# Side-chain edits in a nanobody against a DUF4783 protein

A tyrosine on one of the target's strands meets both the framework and CDR3 of the starting nanobody. The target is a DUF4783 domain-containing protein from a Bacteroidota bacterium.

Target sequence: MIIFYLAPGDKIKFYMGRVIKYLGVAILLGYGVSIWAEDGLPVLPGEVISAMKSGNASLLARYFNSSIELEIMGKDAIYSKSQAEMIMKDFFSKNSPVNFTVRFEGGPENARYAVGTLATSRGNYRVNILIKDNLIHQLRIDRE

Starting nanobody: EVQLVESGGGLVQAGGSLRLSCVASGIISRSSVFAWYRQPPGNERDWVATITSLIDIYADSVKGRFTVSRDNAKNTLYLQMNSLEPEDTATYYCWDPWNEIWGQGTLVTVSS

Computed backbone of the complex, before any changes:
């Protein structure tokens, strides 16, 4: 499908339902039709969304980069994957998720960012996730 | 209310340089993610670069020519644009995904 559609930013190369990329003219020439197969795909891997919704720190950690920046309620530091997993496990134990809704997503396919709302037993949190090469490089959580 | 204000645009000849500024009205965290976008005349908004605490990421069309930076003491983000080409003509915007805020934009015109 060849659709260009502007959310904030980068959809021009790509996608959606709402979806498309720039190679639309080249597609009419027959060369670019298959290039868009990945356009309109979700910014976040589905398992990341599932892990956030269910409070599954070990599943979420499968997507952590080996060095990840984690900011929770203003405490910002760089952690190993295993340290970040433990921190998220503690966070989820104290804030049982009810739902996670992606509110905004953008960036190029190899470096995506998303903002969402994590609804928990203790209230709502604003979550920012930076994904590069399908791995989480930054995760920021603050109360909404 | 958080606001972003771009400045530094103007008319420049091909091969020249400009530095754009984006001043944020709020405190910039070290973990804050910001992006630069541009909208060429009559076209849609294109991603240019993203600045993060760990890495800075560039569109292929500007890699090697543009550099992003930040000065947290001044709540200011920069886009240094070198080796400008007529195709770089656009209104340049900064974007704060955390607050979902765009700036008003600053026009850059590159003449041949």
């Amino acid at each position: 499908m060849i659709i260009f559609y502007l959310a904030p930013g980068d959809k021009i190369k790509f996608y959606m339902g709402r979806v498309i990329k720039y190679l639309g003219v080249a597609i009419l020439l027959g060369y670019g039709v298959s290039i868009w197969a990945e356009d309109g795909l979700p910014v976040l891997p589905g398992e990341v969304i599932s892990a956030m919704k269910s409070g599954n720190a070990s599943l979420l950690a499968r997507y952590f980069n080996s060095s990840i920046e984690l900011e929770i309620m203003g405490k910002d530091a760089i952690y190993s994957k295993s340290q970040a997993e433990m921190i998220m496990k503690d966070f989820f134990s104290k804030n049982s998720p009810v739902n996670f809704t992606v509110r905004f997503e953008g960036g190029p396919e190899n470096a995506r960012y998303a903002v969402g709302t994590l609804a928990t037993s203790r209230g709502n949190y604003r979550v920012n996730i930076l994904i590069k090469d399908n791995l989480i490089h930054q995760l920021r959580i603050d109360r909404e | 209310e958080v606001q972003l204000v771009e400045s530094g645009g103007g008319l420049v000849q091909a091969g020249g340089s400009l530095r754009l500024s984006c001043v944020a009205s709020g405190i910039i965290s070290r973990s804050s993610v910001f992006a630069w976008y541009r909208q060429p005349p009559g076209n849609e908004r294109d991603w240019v670069a993203t600045i993060t605490s760990l890495i800075d990421i560039y569109a292929d069309s500007v890699k090697g020519r543009f550099t992003v930076s930040r000065d947290n003491a001044k709540n200011t983000l920069y886009l240094q644009m070198n080796s400008l080409e007529p195709e770089d003509t656009a209104t340049y915007y900064c974007w704060d995904p955390w607050n979902e805020i765009w700036g008003q934009g600053t026009l850059v015109t590159v003449s041949s």

Nothing here is measured: structures and outcomes alike are computed predictions. Numbering is sequential along each chain, without an antibody scheme. Each trial edits the template, the best nanobody so far.

## V33T

Binder Val33, in CDR1, only grazes target Gln138. The V33T mutation is predicted to spare affinity, so the template stays. Threonine hydrogen-bonds to Gln138 and meets the target's tyrosine, Tyr113, but the binder shifts and loses polar contacts elsewhere, perhaps cancelling the gain.

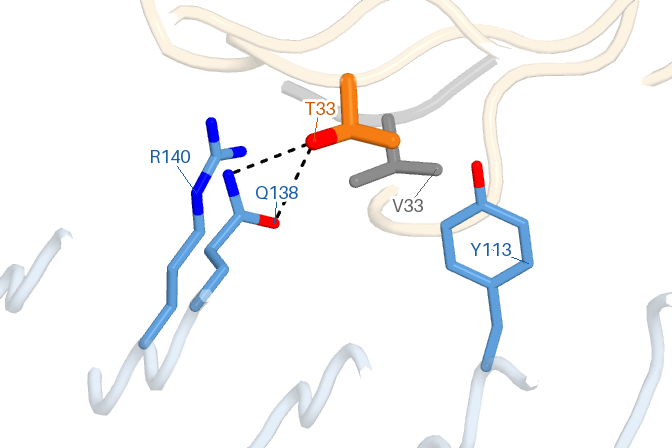
V33T near target Tyr113, Gln138 and Arg140, with the old side chain gray, the new one orange and target residues blue. Each close-up shows one of several predicted models, with close polar atoms joined by dashes; the text follows the consensus of the predictions, so the two can differ.

## I57V

Binder Ile57, in CDR2, rests against target Ala111. Modelled affinity is essentially unchanged by I57V, which is not kept. Valine still reaches Ala111, suggesting that the extra methyl group is dispensable.

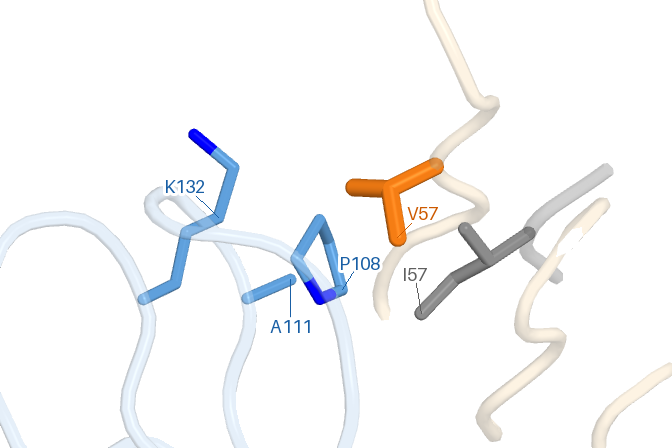
I57V near target Pro108, Ala111 and Lys132.

## S29G

Binder Ser29, in CDR1, brushes target Glu71 and Arg140. Following S29G, the target is expected to be bound about as well as by the template, which stands. Glycine makes no lasting contact, so the serine probably contributes little here.

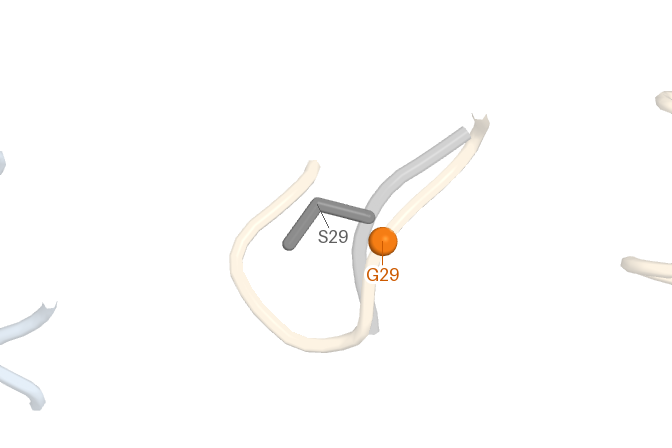
S29G, with the old binder laid onto the new pose and no target residue close enough to draw.

## I55F and E100Q

Binder Ile55, in CDR2, touches target Lys132, while Glu100, in CDR3, forms salt bridges with target Arg103 and Arg126. Should both edits be made, predicted recognition improves greatly, and this design becomes the template.

The binder resettles with Phe55 against target Leu130, Lys132 and His137, while Gln100 gives up the salt bridges. A broad ring plausibly covers this patch better than isoleucine, although the trial cannot divide the credit.

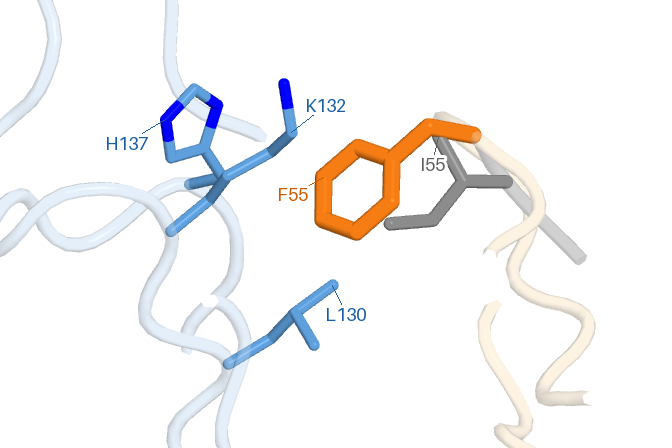
I55F among target Leu130, Lys132 and His137.

## S31R and T52Y

Binder Ser31, in CDR1, hydrogen-bonds to target Glu71 and, through its backbone, to Gln138; Thr52, in CDR2, touches target Leu130. In silico, the pair lowers affinity sharply and is discarded.

Arg31 forms a salt bridge with target Asp76, and Tyr52 reaches target Ala111 and Tyr113. However, the Glu71 bond disappears, and binder Leu54 and Phe55 leave target His137. Either large side chain may be displacing CDR2.

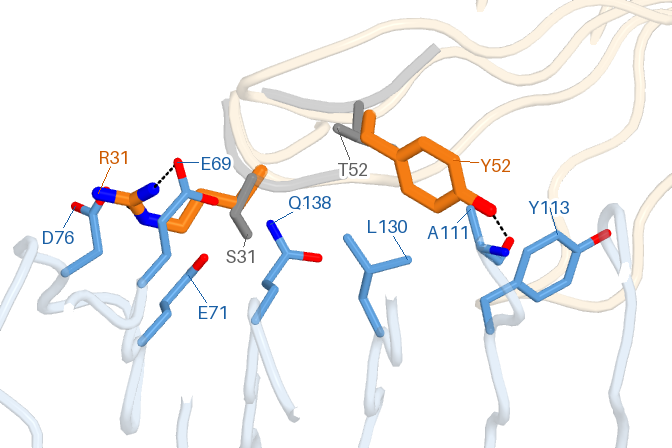
S31R and T52Y with target Glu69, Glu71, Asp76, Ala111, Tyr113, Leu130 and Gln138.

## S31T and I57V

Binder Ser31 bonds to target Glu71 and Gln138, and Ile57 now touches target Pro108 and Ala111. With S31T and I57V in place, the model suggests better binding, and both are carried forward.

Thr31 keeps the hydrogen bonds and also nestles against target Glu69, Glu71 and Asp76. Val57 retains isoleucine's contacts. Since I57V was neutral earlier, threonine is the likelier contributor, though it is not tested alone.

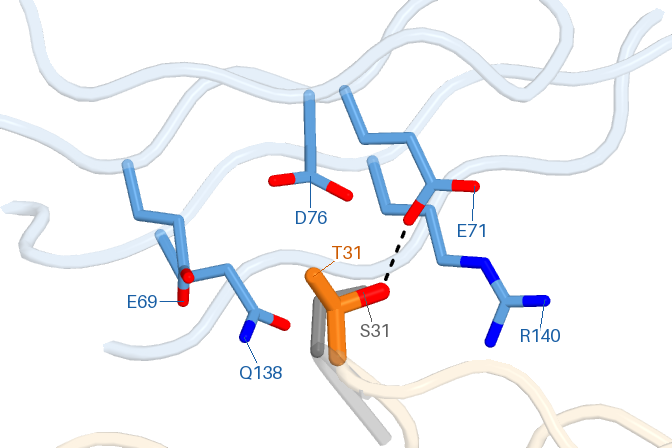
S31T near target Glu69, Glu71, Asp76, Gln138 and Arg140.

## T31F and Q100V

Binder Thr31 sits in that acidic cluster, and Gln100 lightly touches target Arg103. These mutations are predicted to compromise affinity and are dropped. Val100 reaches target Phe104, and Phe31 spreads toward target Leu70 and Ala77. The ring cannot hydrogen-bond to Glu71, a plausible cost, and several neighbouring polar contacts also vanish.

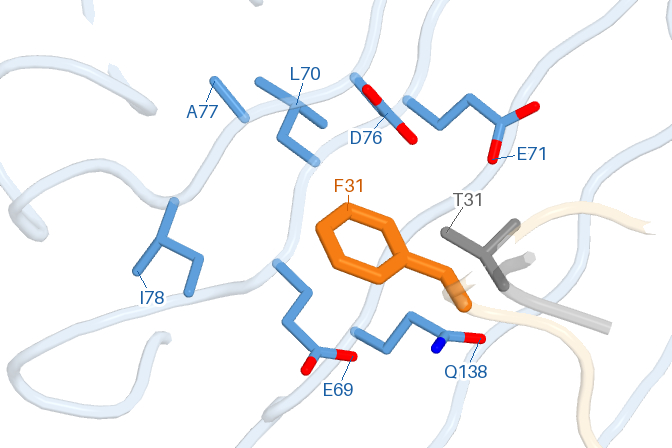
T31F with target Glu69, Leu70, Glu71, Asp76, Ala77, Ile78 and Gln138.

## F55L

Binder Phe55 spans target Leu130, Lys132 and His137. What F55L does in the model is lower affinity steeply, so phenylalanine stays. Leucine reaches Lys132 and His137 but not Leu130, and binder Ser53 loses its bond to target Gln138. This isolated edit suggests that the patch needs the ring's breadth as well as its hydrophobicity.

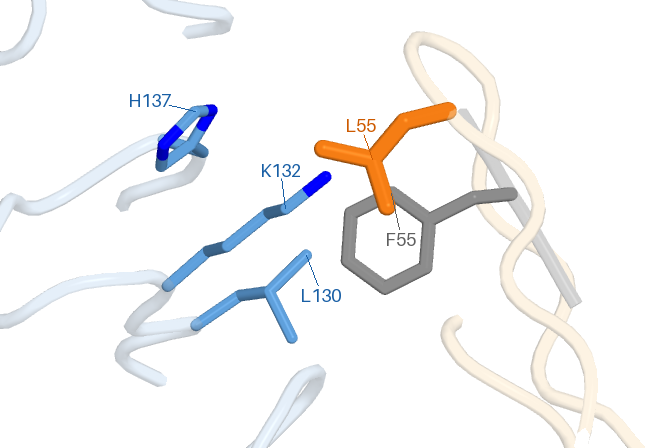
F55L beside target Leu130, Lys132 and His137.

## S29T and Q100M

In this template, binder Ser29 hydrogen-bonds to target Glu71, and Gln100 skims target Arg103. Following both edits, predicted binding is weaker, and neither is kept. Met100 lies against Arg103, but Thr29 misses Glu71, and binder Ser32 and Ser53 lose bonds to target Arg140 and Gln138. Those losses may outweigh the new contact.

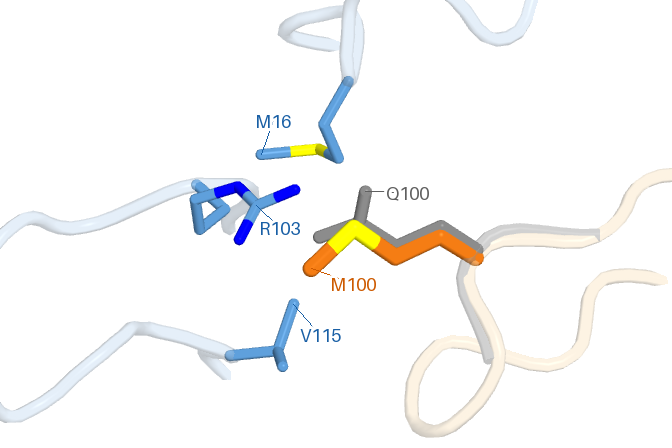
Q100M near target Met16, Arg103 and Val115, with the old binder laid onto the new pose.

## P97V and Q100E

Binder Pro97, in CDR3, leans on target Tyr113, while Gln100 remains at the edge of target Arg103. Should both be replaced, computed recognition continues about unaltered, and the template holds. Val97 keeps the Tyr113 contact, and Glu100 touches target Phe104 and forms a salt bridge with Arg126. The edits could be individually neutral or could offset each other.

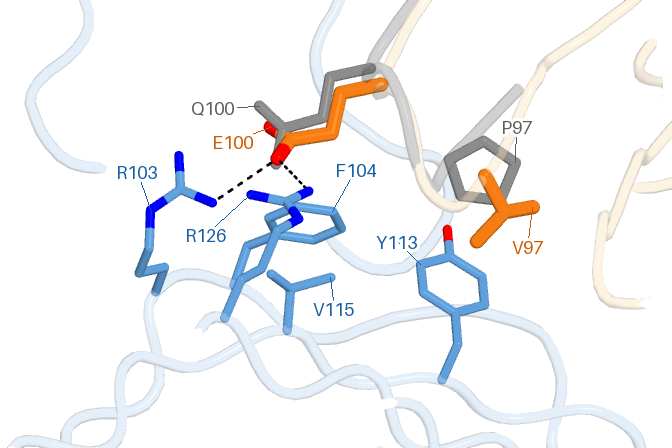
P97V and Q100E near target Arg103, Phe104, Tyr113, Val115 and Arg126, with the old binder laid onto the new pose.

## P97V

Binder Pro97, against target Tyr113, is now edited alone. In silico, P97V raises affinity, and it enters the template.

Valine touches the same tyrosine, but the binder moves, bringing its Thr31 against target Gln138 and Arg140 and its Thr50 against target Ala111. Removing proline's backbone constraint may permit a better seating. Comparison with the preceding trial implies that Glu100 cancels this gain despite its salt bridge.

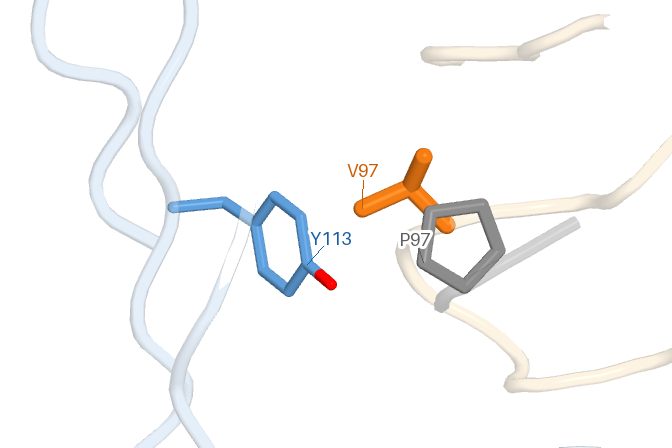
P97V beside target Tyr113, with the old binder laid onto the new pose.

## T31S and W98F

Binder Thr31 hydrogen-bonds to target Glu71. Trp98, in CDR3, covers target Tyr113, Val115, Asn128, Ile129, Leu130 and Arg140 and bonds to Gln138. With T31S and W98F in place, modelled binding is about the same, and the template is retained.

Ser31 keeps the Glu71 bond and adds one to Arg140. Phe98 covers most of tryptophan's footprint, though it loses Gln138 and Arg140. A hydroxyl and an aromatic ring, respectively, may be what these positions chiefly need.

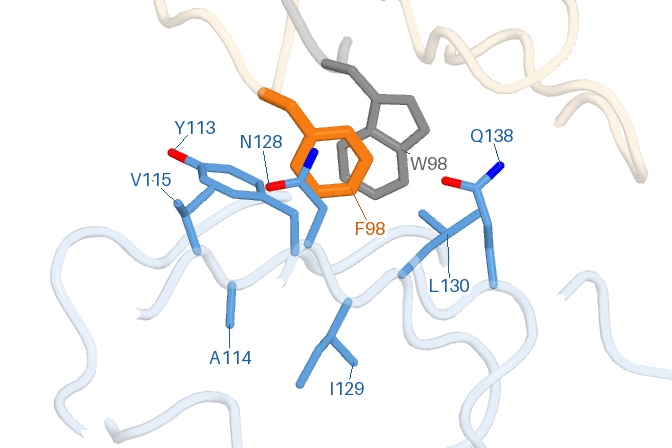
W98F against target Tyr113, Ala114, Val115, Asn128, Ile129, Leu130 and Gln138.

## T52M and Y58L

Binder Thr52 contacts target Leu130, and Tyr58, also in CDR2, grazes target Asn110. The mutations are expected to reduce affinity and are set aside. Both replacements keep those contacts, but binder Phe55 loses Leu130, and Leu54 loses target Glu69 and His137. As with tyrosine, a larger residue at position 52 may crowd its neighbours, although neither is tested alone.

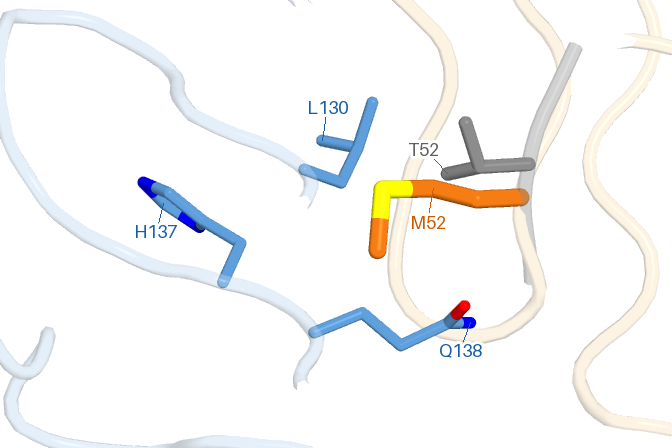
T52M near target Leu130, His137 and Gln138.

## L54I

Binder Leu54, in CDR2, lies against target Glu69, Ile78 and His137. L54I leaves predicted affinity roughly where it was and is not adopted. Isoleucine keeps Glu69 and His137 while losing Ile78, which suggests some tolerance of side-chain shape.

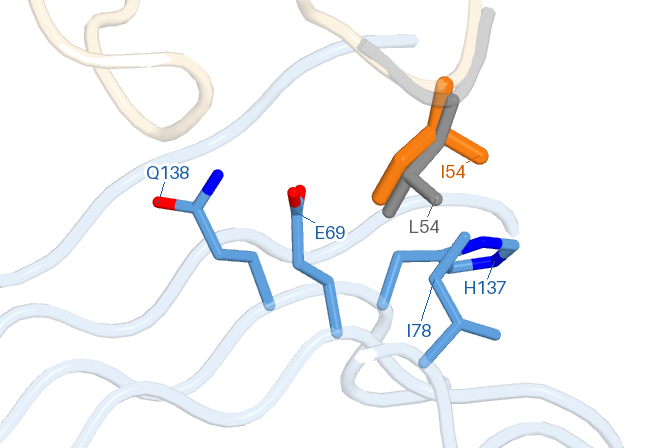
L54I near target Glu69, Ile78, His137 and Gln138.

## V33T and Y58D

Binder Val33 is in marginal contact with target Leu130 and Gln138, as is Tyr58 with target Asn110. Following these edits, the target is expected to be bound about equally well, so the template stands. Thr33 just brushes Gln138, and Asp58 finds no stable partner. Both positions appear peripheral.

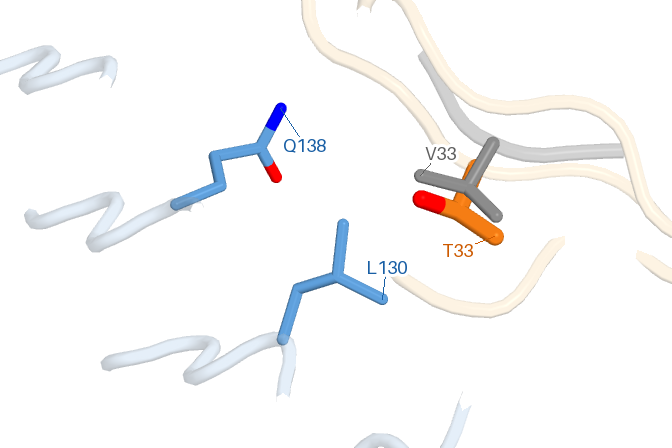
V33T near target Leu130 and Gln138.

## T31F and Q100E

Binder Thr31 supplies its hydrogen bond to target Glu71, and Gln100 now rests on target Phe104. Should both edits be made, predicted recognition deteriorates severely, and they are rejected.

Phe31 again forfeits the Glu71 bond, and binder Trp98 loses target Arg140. Glu100 forms salt bridges with target Arg103 and Arg126, yet these do not rescue the design. Both edits probably contribute, given their earlier trials.

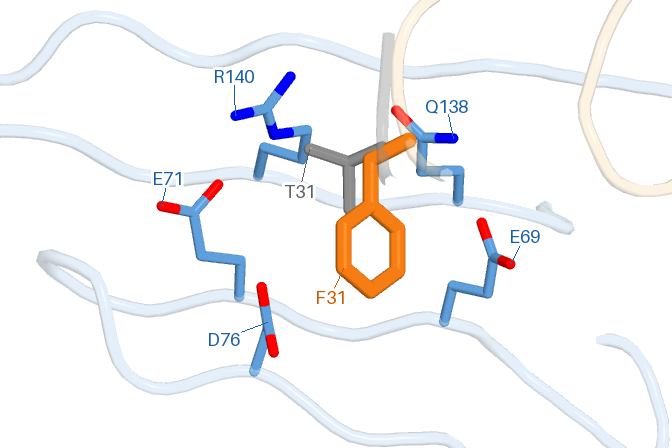
T31F with target Glu69, Glu71, Asp76, Gln138 and Arg140.

## S53D and F55N

Binder Ser53, in CDR2, hydrogen-bonds to target Glu69, and Phe55 covers target Leu130, Lys132 and His137. In silico, this pair causes a large fall in affinity and is not kept.

Asp53 bonds to target Gln138 but places a negative charge beside Glu69. Asn55 bonds to the backbone of target Asn110 while abandoning Leu130 and His137. Repulsion and loss of the ring are both plausible causes.

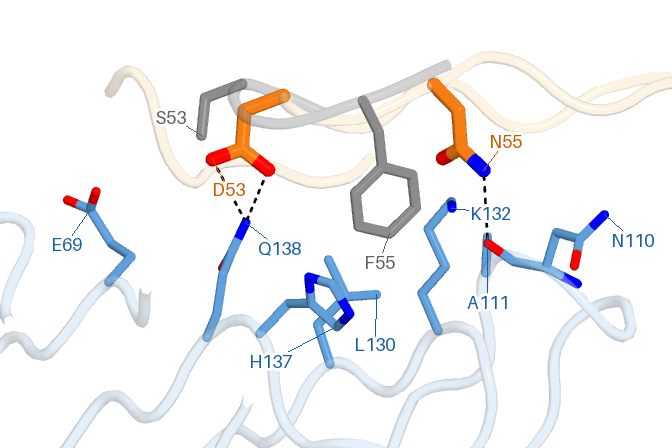
S53D and F55N with target Glu69, Asn110, Ala111, Leu130, Lys132, His137 and Gln138.

## V57I and Q100E

Binder Val57 touches target Asn110, and Gln100 touches target Phe104. With V57I and Q100E in place, the model suggests weaker binding, and the template stays. Ile57 additionally reaches target Lys132, while Glu100 keeps Phe104 without forming a salt bridge. The contacts do not explain the decline, though earlier comparisons point toward glutamate.

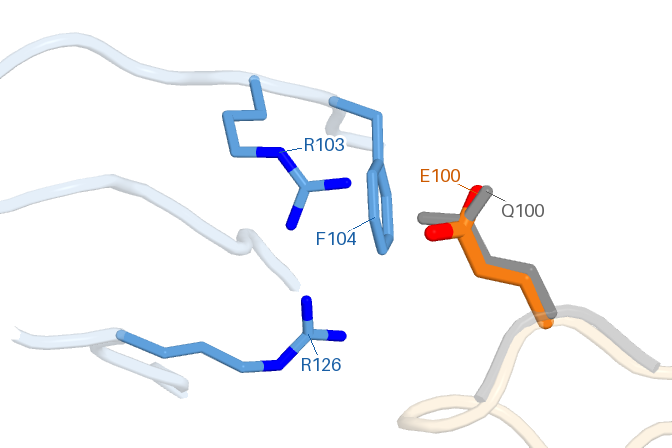
Q100E near target Arg103, Phe104 and Arg126.

## The resulting design

The best design is the template established by P97V alone, carrying S31T, I55F, I57V, P97V and E100Q. Its interface is modelled with confidence, and it is predicted to bind far better than the starting nanobody.

Final nanobody: EVQLVESGGGLVQAGGSLRLSCVASGIISRTSVFAWYRQPPGNERDWVATITSLFDVYADSVKGRFTVSRDNAKNTLYLQMNSLEPEDTATYYCWDVWNQIWGQGTLVTVSS

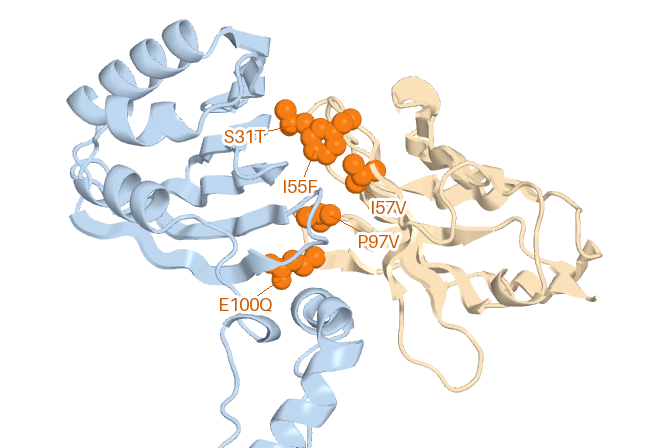
The final complex, with the target pale blue, the binder pale orange and side chains that differ from the start as orange spheres.

## What the target wants from a binder

The predictions favor broad nonpolar coverage of the target's strands. Binder position 55 has the clearest preference, for phenylalanine across target Leu130, Lys132 and His137. Position 98 is served by tryptophan, and apparently phenylalanine, over target Tyr113, Val115 and Leu130. Valine is favored over proline at position 97, which joins binder Trp95 against Tyr113, and either leucine or isoleucine suits position 54.

At the target's acidic patch, the favored partners are small hydroxyl residues: threonine or serine at binder position 31 for Glu71, and serine at 53 for Glu69. Glutamine is preferred at position 100, while positions 33, 57 and 58 appear more forgiving.

The predictions disfavor losing the ring at position 55 and, less certainly because these edits come in pairs, bulk at 31 or 52 and negative charge at 53. Glutamate at 100 is also best avoided, even where it forms salt bridges with the target's arginines.